Engineer: The target is a GCN5-related N-acetyltransferase from Bacillota: MPYLKKIELDDLQELSTMLKDFWKTQQQDVSKGDILEDLRRLLDPKCVSYLIMSDDKQIAGFIYVNDKYGYVNNIEYLYIKDTFRGQGLGSFALLEIKQILMNKGNERVQIEVMPSNTKALKLYHHLGFDSIDTFTLSTKLPGKTKQIELMGFSFKIND

The starting design is a 65-residue minibinder: SDGMTVAERRAYAEELARRLAELAAAMDDDPDEITVTVLEGEDEGEVIFILRLEDSDGNVRRLRV

Predicted structure:
Amino acid sequence: MPYLKKIELDDLQELSTMLKDFWKTQQQDVSKGDILEDLRRLLDPKCVSYLIMSDDKQIAGFIYVNDKYGYVNNIEYLYIKDTFRGQGLGSFALLEIKQILMNKGNERVQIEVMPSNTKALKLYHHLGFDSIDTFTLSTKLPGKTKQIELMGFSFKIND
Amino acid sequence: SDGMTVAERRAYAEELARRLAELAAAMDDDPDEITVTVLEGEDEGEVIFILRLEDSDGNVRRLRV
């Protein structure tokens, strides 16, 4: 059975490597300072963060929840190592985080997804992330777009 | 967490700051110049460690631990 394990100071090296790889999946060039700031945040004792452990007790990834404004829990980072993908570990981690937060008395947890990422959106909806909290809208949207209709308004999303 | 005293939280922050500084010095072939400053936190008895990272071009970043 996979499980979530609290991140400890001794995990700092491994977490550093995973953070570099995580930002590559986000197509972001990040500096040494950016990685160190992430580590500071994830290792803060008040932080809700976990290693995602495989059946074989190997580190497969991590999940980070941020407490936005003291009343909304936001899943900020979810990362699964390439060699562990396709085994349902991301879905496991999402369901475990929901349970952990519910057991602590929290009534809401959110995850942000780009509207164009329909694969992730479909997965999150299936896992019970089916309530809409907020929209982030912009006025300048470079690249290819397509139109969608929400609440009687037309919006442009990335294609 | 709620279970940590001020002294325990300070010791944790100091150890985290130390480990972050060590990692920063070891991360690549072009190590930053690292300075640690100790400041009083907003709550009485709390201490903040500021790691100042300066690269060879003079760019500065600060981490608050």

Where does it sit?

Analyst: On a mostly helical site that includes the target's nonpolar L9, L12, I35, L36 and L39 and its charged D10, K32, D34, E37 and R40. All structures and effects here are computed, not measured. Each round is compared with the template, the best design so far.

Engineer: What does R to Y at position 19, in the binder's helix, do?

Analyst: It is predicted to be deleterious. Arginine forms a salt bridge with target D10 and hydrogen-bonds to the backbone of target L9. Tyrosine gives up both and rests against target L12, apparently a poor trade.

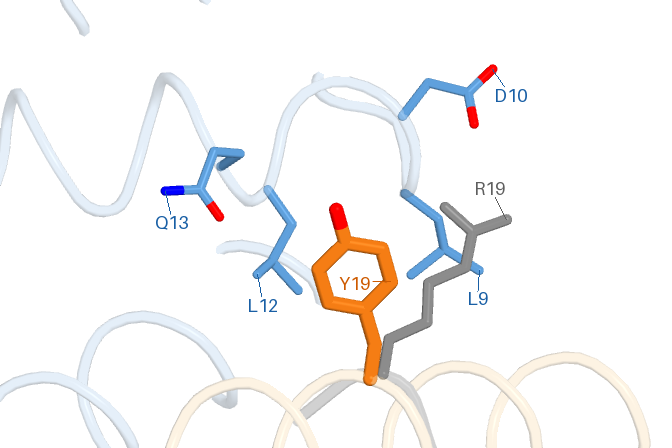
R to Y at position 19 near target L9, D10, L12 and Q13, with the old side chain gray, the new one orange and target residues blue. Throughout, dashed lines are the polar contacts of just the one model drawn; the discussion ignores those that don't recur across predictions.

Engineer: And D to N at loop position 30?

Analyst: The swap is predicted to be neutral, so the template stays. Aspartate only grazes target K32 and asparagine makes no lasting contact, suggesting that this charge matters little here.

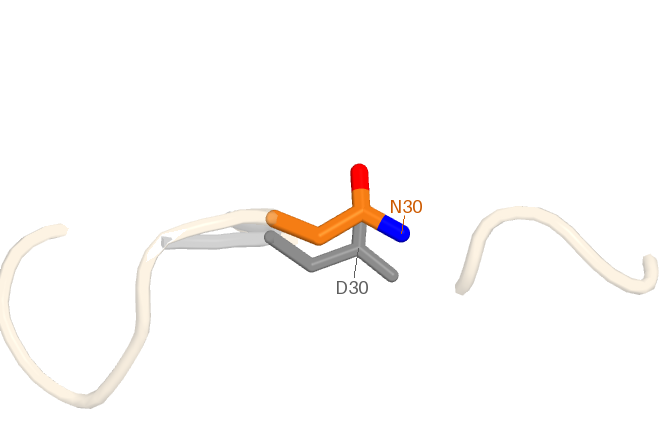
D to N at position 30, with no target residue close enough to draw.

Engineer: What about D to M at position 32, in the same loop?

Analyst: Predicted binding is stronger, and this becomes the template. The salt bridge to target K32 goes, but methionine still lies against that lysine, and binder L53 now meets target L36. Lysine's hydrocarbon stem may suit a nonpolar neighbor.

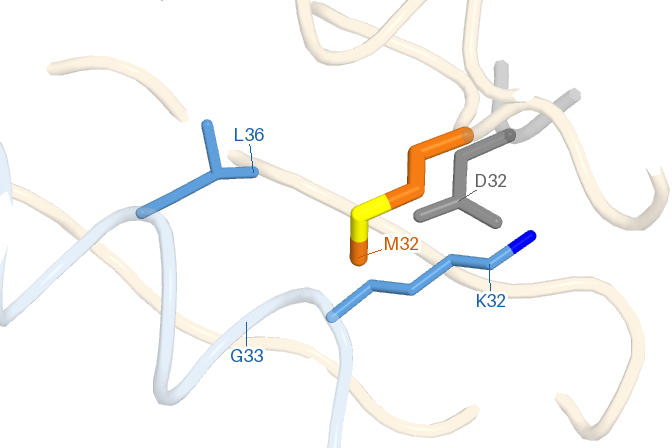
D to M at position 32, beside target K32, G33 and L36.

Engineer: Then M to I at position 32, with T to E at position 37 in the first strand?

Analyst: The pair is predicted to be beneficial, and both carry forward. Isoleucine reaches target L36 as well as K32, while binder position 37 has no steady contact before or after. Binder M27 gains target K20, though binder Y12 loses target L43. Neither swap can take the credit alone.

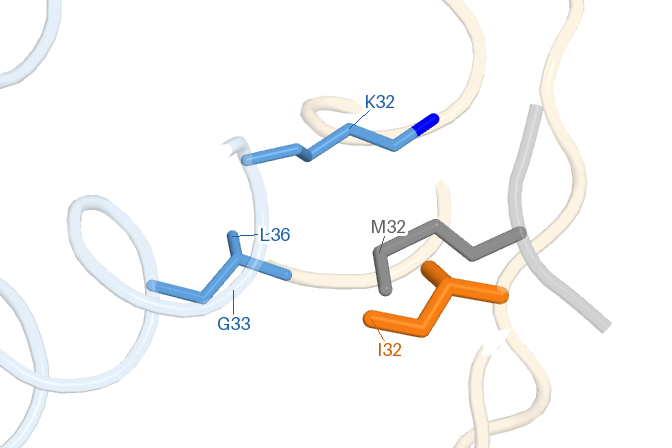
M to I at position 32, beside target K32, G33 and L36.

Engineer: How about R to F at position 19 and D to E at loop position 28?

Analyst: Predicted binding is much weaker. Phenylalanine touches target L9 but cannot pair with target D10. Glutamate keeps its charge, yet loses the salt bridge that binder D28 makes with target K32, so side-chain length may matter there.

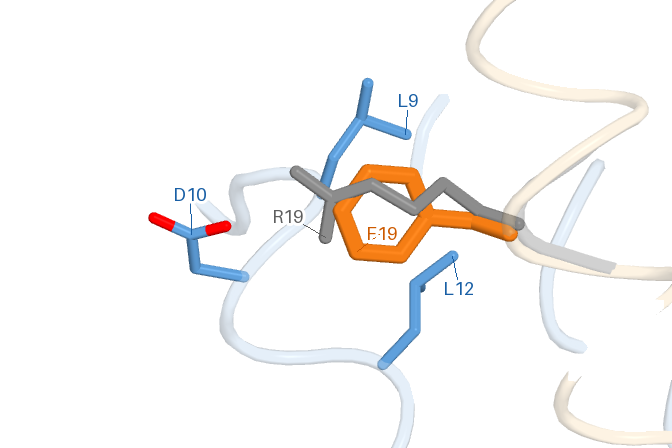
R to F at position 19, near target L9, D10 and L12.

Engineer: L to F at helix position 23, plus L to N at position 63 in the third strand?

Analyst: Together they are predicted to be strongly deleterious. Phenylalanine leaves target Q13 and reaches I35, L36 and L39, and asparagine adds a hydrogen bond to target E37. But binder M27 loses target K20 and I35, perhaps displaced by the ring.

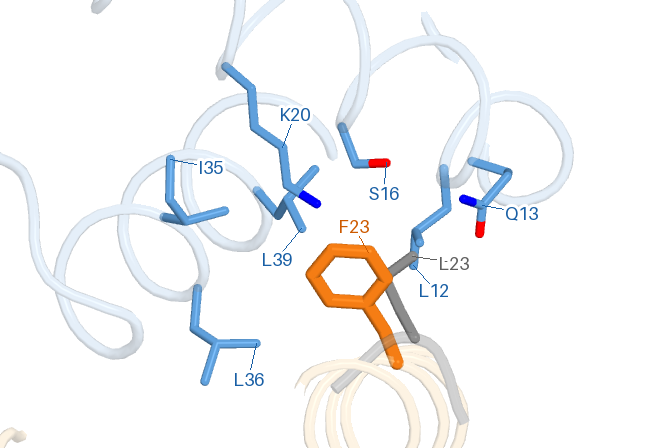
L to F at position 23, among target L12, S16, I35, L36 and L39.

Engineer: What happens with M to Q at helix position 27?

Analyst: Predicted binding becomes far weaker. Methionine lies against target K20, K32 and I35. Glutamine hydrogen-bonds to K20 and still touches K32, but loses I35. This spot seems to need a flexible nonpolar chain.

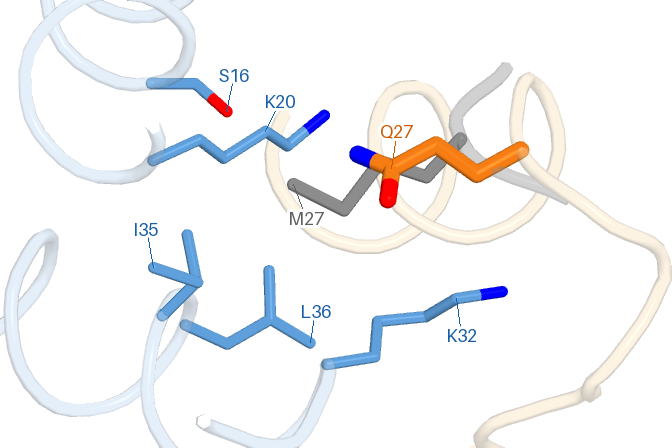
M to Q at position 27, near target K20, K32 and I35.

Engineer: And L to H at position 63 with R to Q at position 64?

Analyst: That combination is predicted to be highly deleterious. Histidine keeps leucine's contacts with target E37 and R40 and adds a hydrogen bond to E37. The backbone bond from binder position 64 to target R40 survives. Binder M27 loses target K20, but the contacts leave so large a drop unexplained.

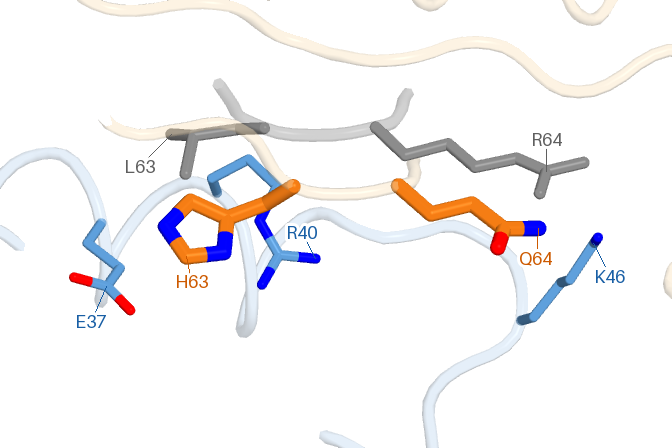
L to H at position 63 and R to Q at position 64, near target E37 and R40.

Engineer: What of L to F at helix position 20, with I to M at position 32?

Analyst: These are predicted to be beneficial, and both enter the template. Phenylalanine keeps leucine's contacts with target L36 and L39 and extends to L12 and R40, while methionine touches only target K32. Binder R19 regains its bond to the target L9 backbone. The ring plausibly covers the nonpolar patch more fully, though it is not tested alone.

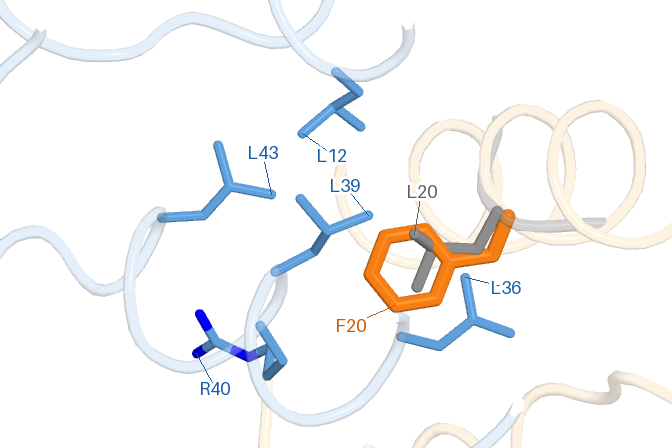
L to F at position 20, among target L12, L36, L39 and R40.

Engineer: L to A at position 23 and M to R at position 27?

Analyst: Much weaker binding is predicted. Alanine is too short to replace leucine against target L12, Q13 and L36. Arginine leaves target K20, K32 and I35 and merely brushes T17, possibly repelled by the lysines.

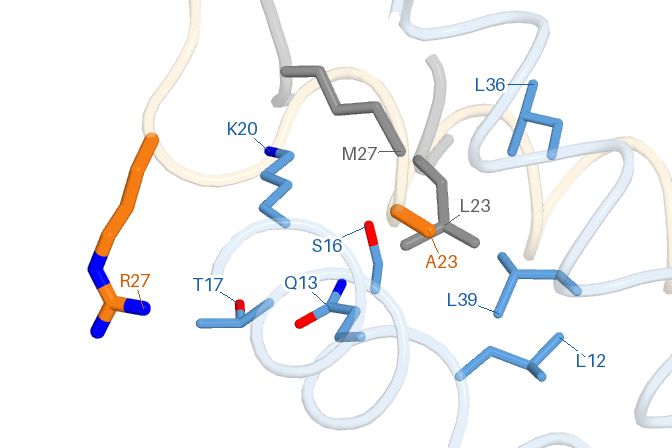
L to A at position 23 and M to R at position 27, near target L12, Q13, T17, K20 and L36.

Engineer: Y to F at helix position 12, with L to S at position 53 in the second strand?

Analyst: The predicted effect is strongly deleterious. Tyrosine rests on target L9 and leucine on target L36, and neither replacement holds a contact. Binder L23 also loses L36, suggesting that the nonpolar cluster loosens.

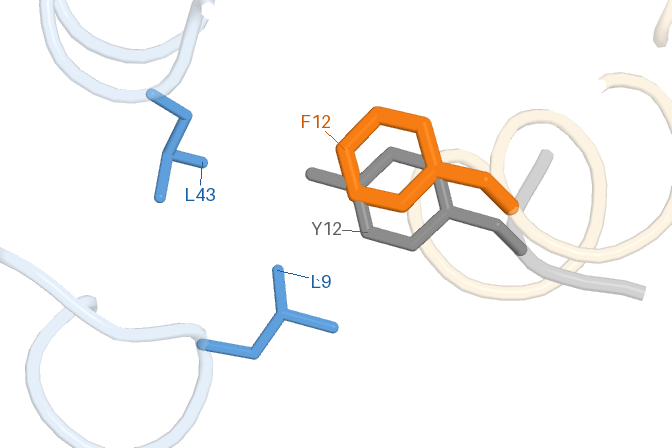
Y to F at position 12, near target L9 and L43.

Engineer: How do D to M at position 28 and D to L at position 30 fare?

Analyst: Predicted binding is far weaker, and the binder has no reliable placement. In the template, binder D28 pairs with target K32 and binder D30 bonds to it through the backbone. Losing the charge at 28 may matter, but the new contacts are unknown.

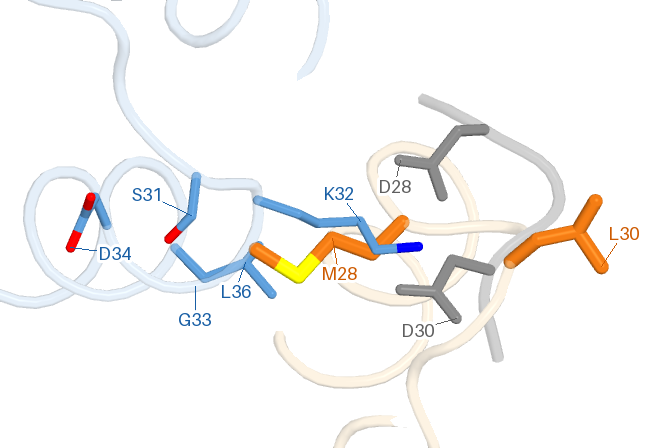
D to M at position 28 and D to L at position 30, laid onto the earlier design's pose near target S31, K32 and D34.

Engineer: D to S at position 28, with L to K at position 63?

Analyst: They are predicted to be very deleterious. Serine loses the salt bridge to target K32. Lysine forms one with target E37, but gives up leucine's packing on E37 and R40. Binder L23 also slips off target L12 and L36, and the new ion pair seems not to compensate.

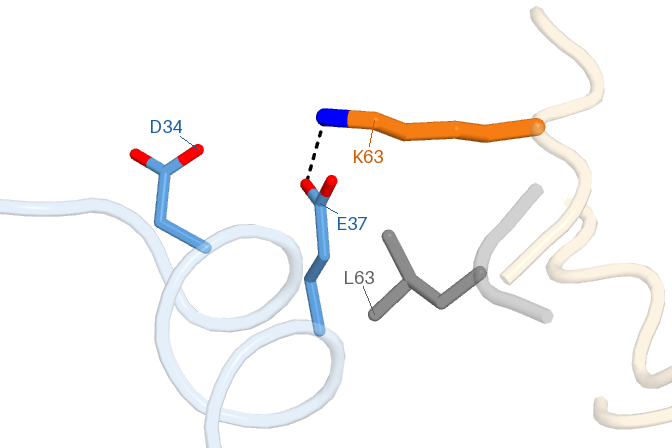
L to K at position 63 near target D34 and E37, with the old binder laid onto the new pose.

Engineer: What does L to P at position 53 do?

Analyst: It makes predicted binding much weaker, leaving the binder's placement uncertain. Leucine here touches target L36. Proline is shorter and lacks the backbone NH used in strand pairing, so it may harm both contact and fold.

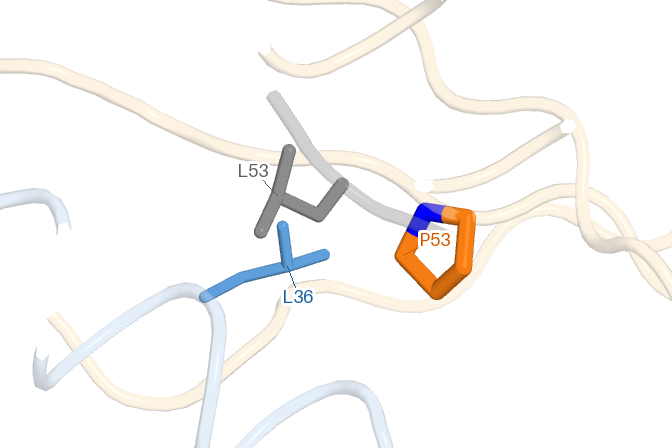
L to P at position 53, near target L36.

Engineer: L to F at position 23, now with R to K at position 61 in the third strand?

Analyst: The pair is predicted to be sharply deleterious. Phenylalanine keeps target L12 and Q13 but loses L36. Lysine preserves the salt bridges to target D34 and E37, but not arginine's hydrogen bonds to target S31 and the G33 backbone. Charge alone may not replace arginine's branched tip.

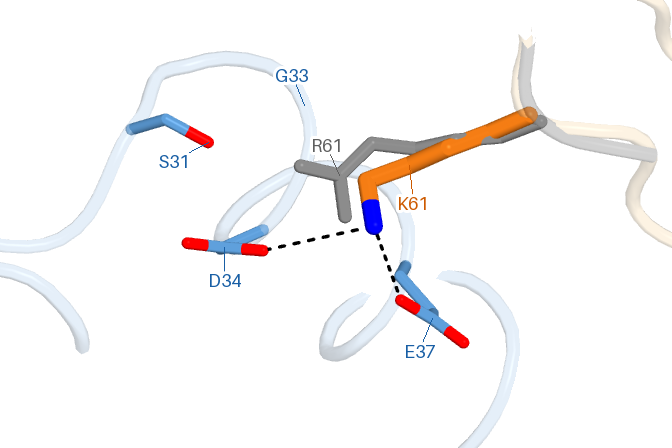
R to K at position 61, near target S31, G33, D34 and E37.

Engineer: And L to E at position 23 with L to R at position 53?

Analyst: Far weaker binding is predicted, and no dependable arrangement emerges. Both leucines touch target L36 in the template, and burying charges there is probably costly.

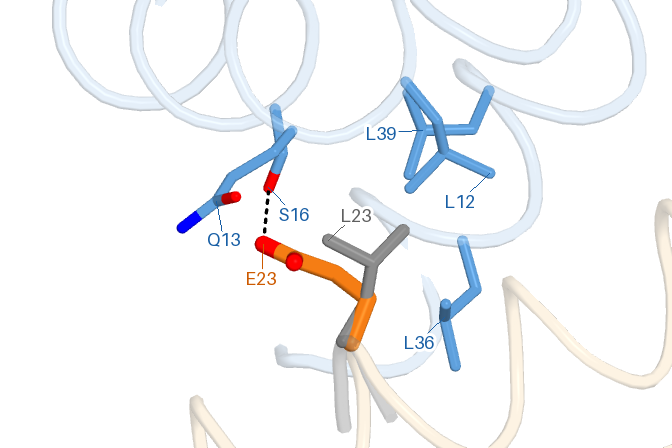
L to E at position 23, near target L12, Q13, L36 and L39.

Engineer: A to S at helix position 26, plus M to D at position 32?

Analyst: Predicted binding is weaker. Serine adds a hydrogen bond to target Q13 where alanine has no steady contact, and aspartate restores the salt bridge to target K32. However, binder A24 loses its backbone bond to K32, and binder L23 loses target L36. This fits the earlier preference for methionine over aspartate.

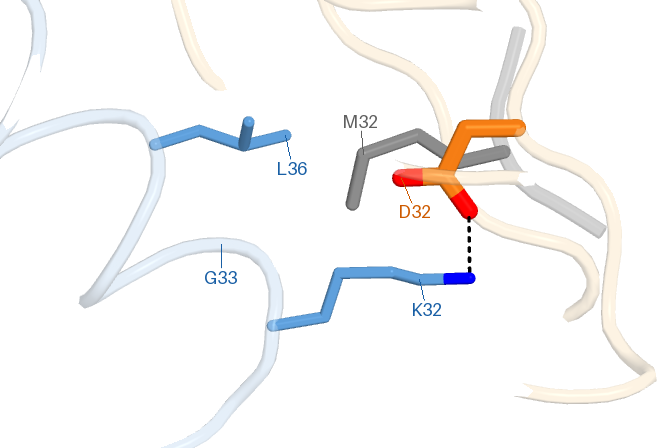
M to D at position 32, beside target K32, G33 and L36.

Engineer: What about A to Y at helix position 24?

Analyst: It is predicted to be strongly deleterious. Alanine sits against target K32 and bonds to it through the backbone. Tyrosine adds target I35 and L36 but loses that bond, and binder L23 loses target L12 and L36. The ring probably wedges the surfaces apart.

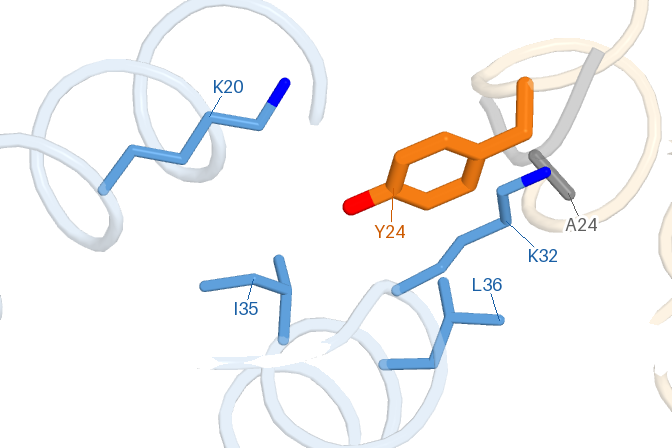
A to Y at position 24, near target K20, K32, I35 and L36.

Engineer: Which design comes out best?

Analyst: The round nine template, with binder F20, M32 and E37. Its predicted binding is far stronger than the start's, and its interface is modelled with confidence: SDGMTVAERRAYAEELARRFAELAAAMDDDPMEITVEVLEGEDEGEVIFILRLEDSDGNVRRLRV

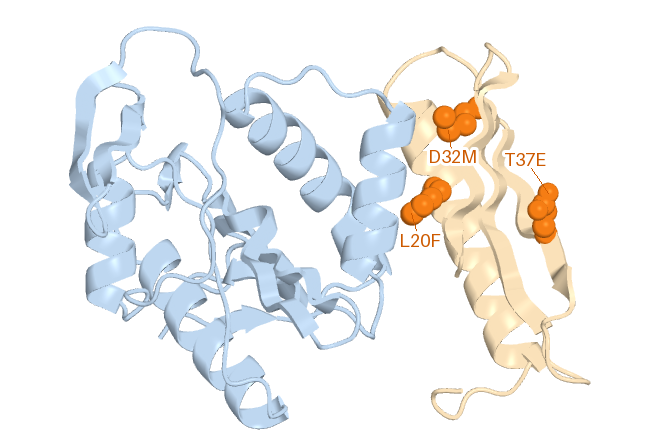
The final complex, target pale blue and binder pale orange, with side chains that differ from the start as orange spheres.

Engineer: So what does this target want from a binder?

Analyst: The predictions favor a nonpolar center, with binder F20, L23 and L53 around target L36, and binder Y12 on target L9. Around target K32, they favor a small residue at binder position 24, methionine at 27, aspartate at 28, and methionine or isoleucine at 32. At the edges, they favor binder R19 facing target D10, binder R61 facing target D34 and E37, and binder L63 against target E37 and R40.

They disfavor rings at 19, 23 and 24, proline at 53, and polar replacements at 23, 27, 53 and 63, although many of these swaps appear only in pairs. In these models, a new hydrogen bond or salt bridge seldom pays for lost nonpolar packing.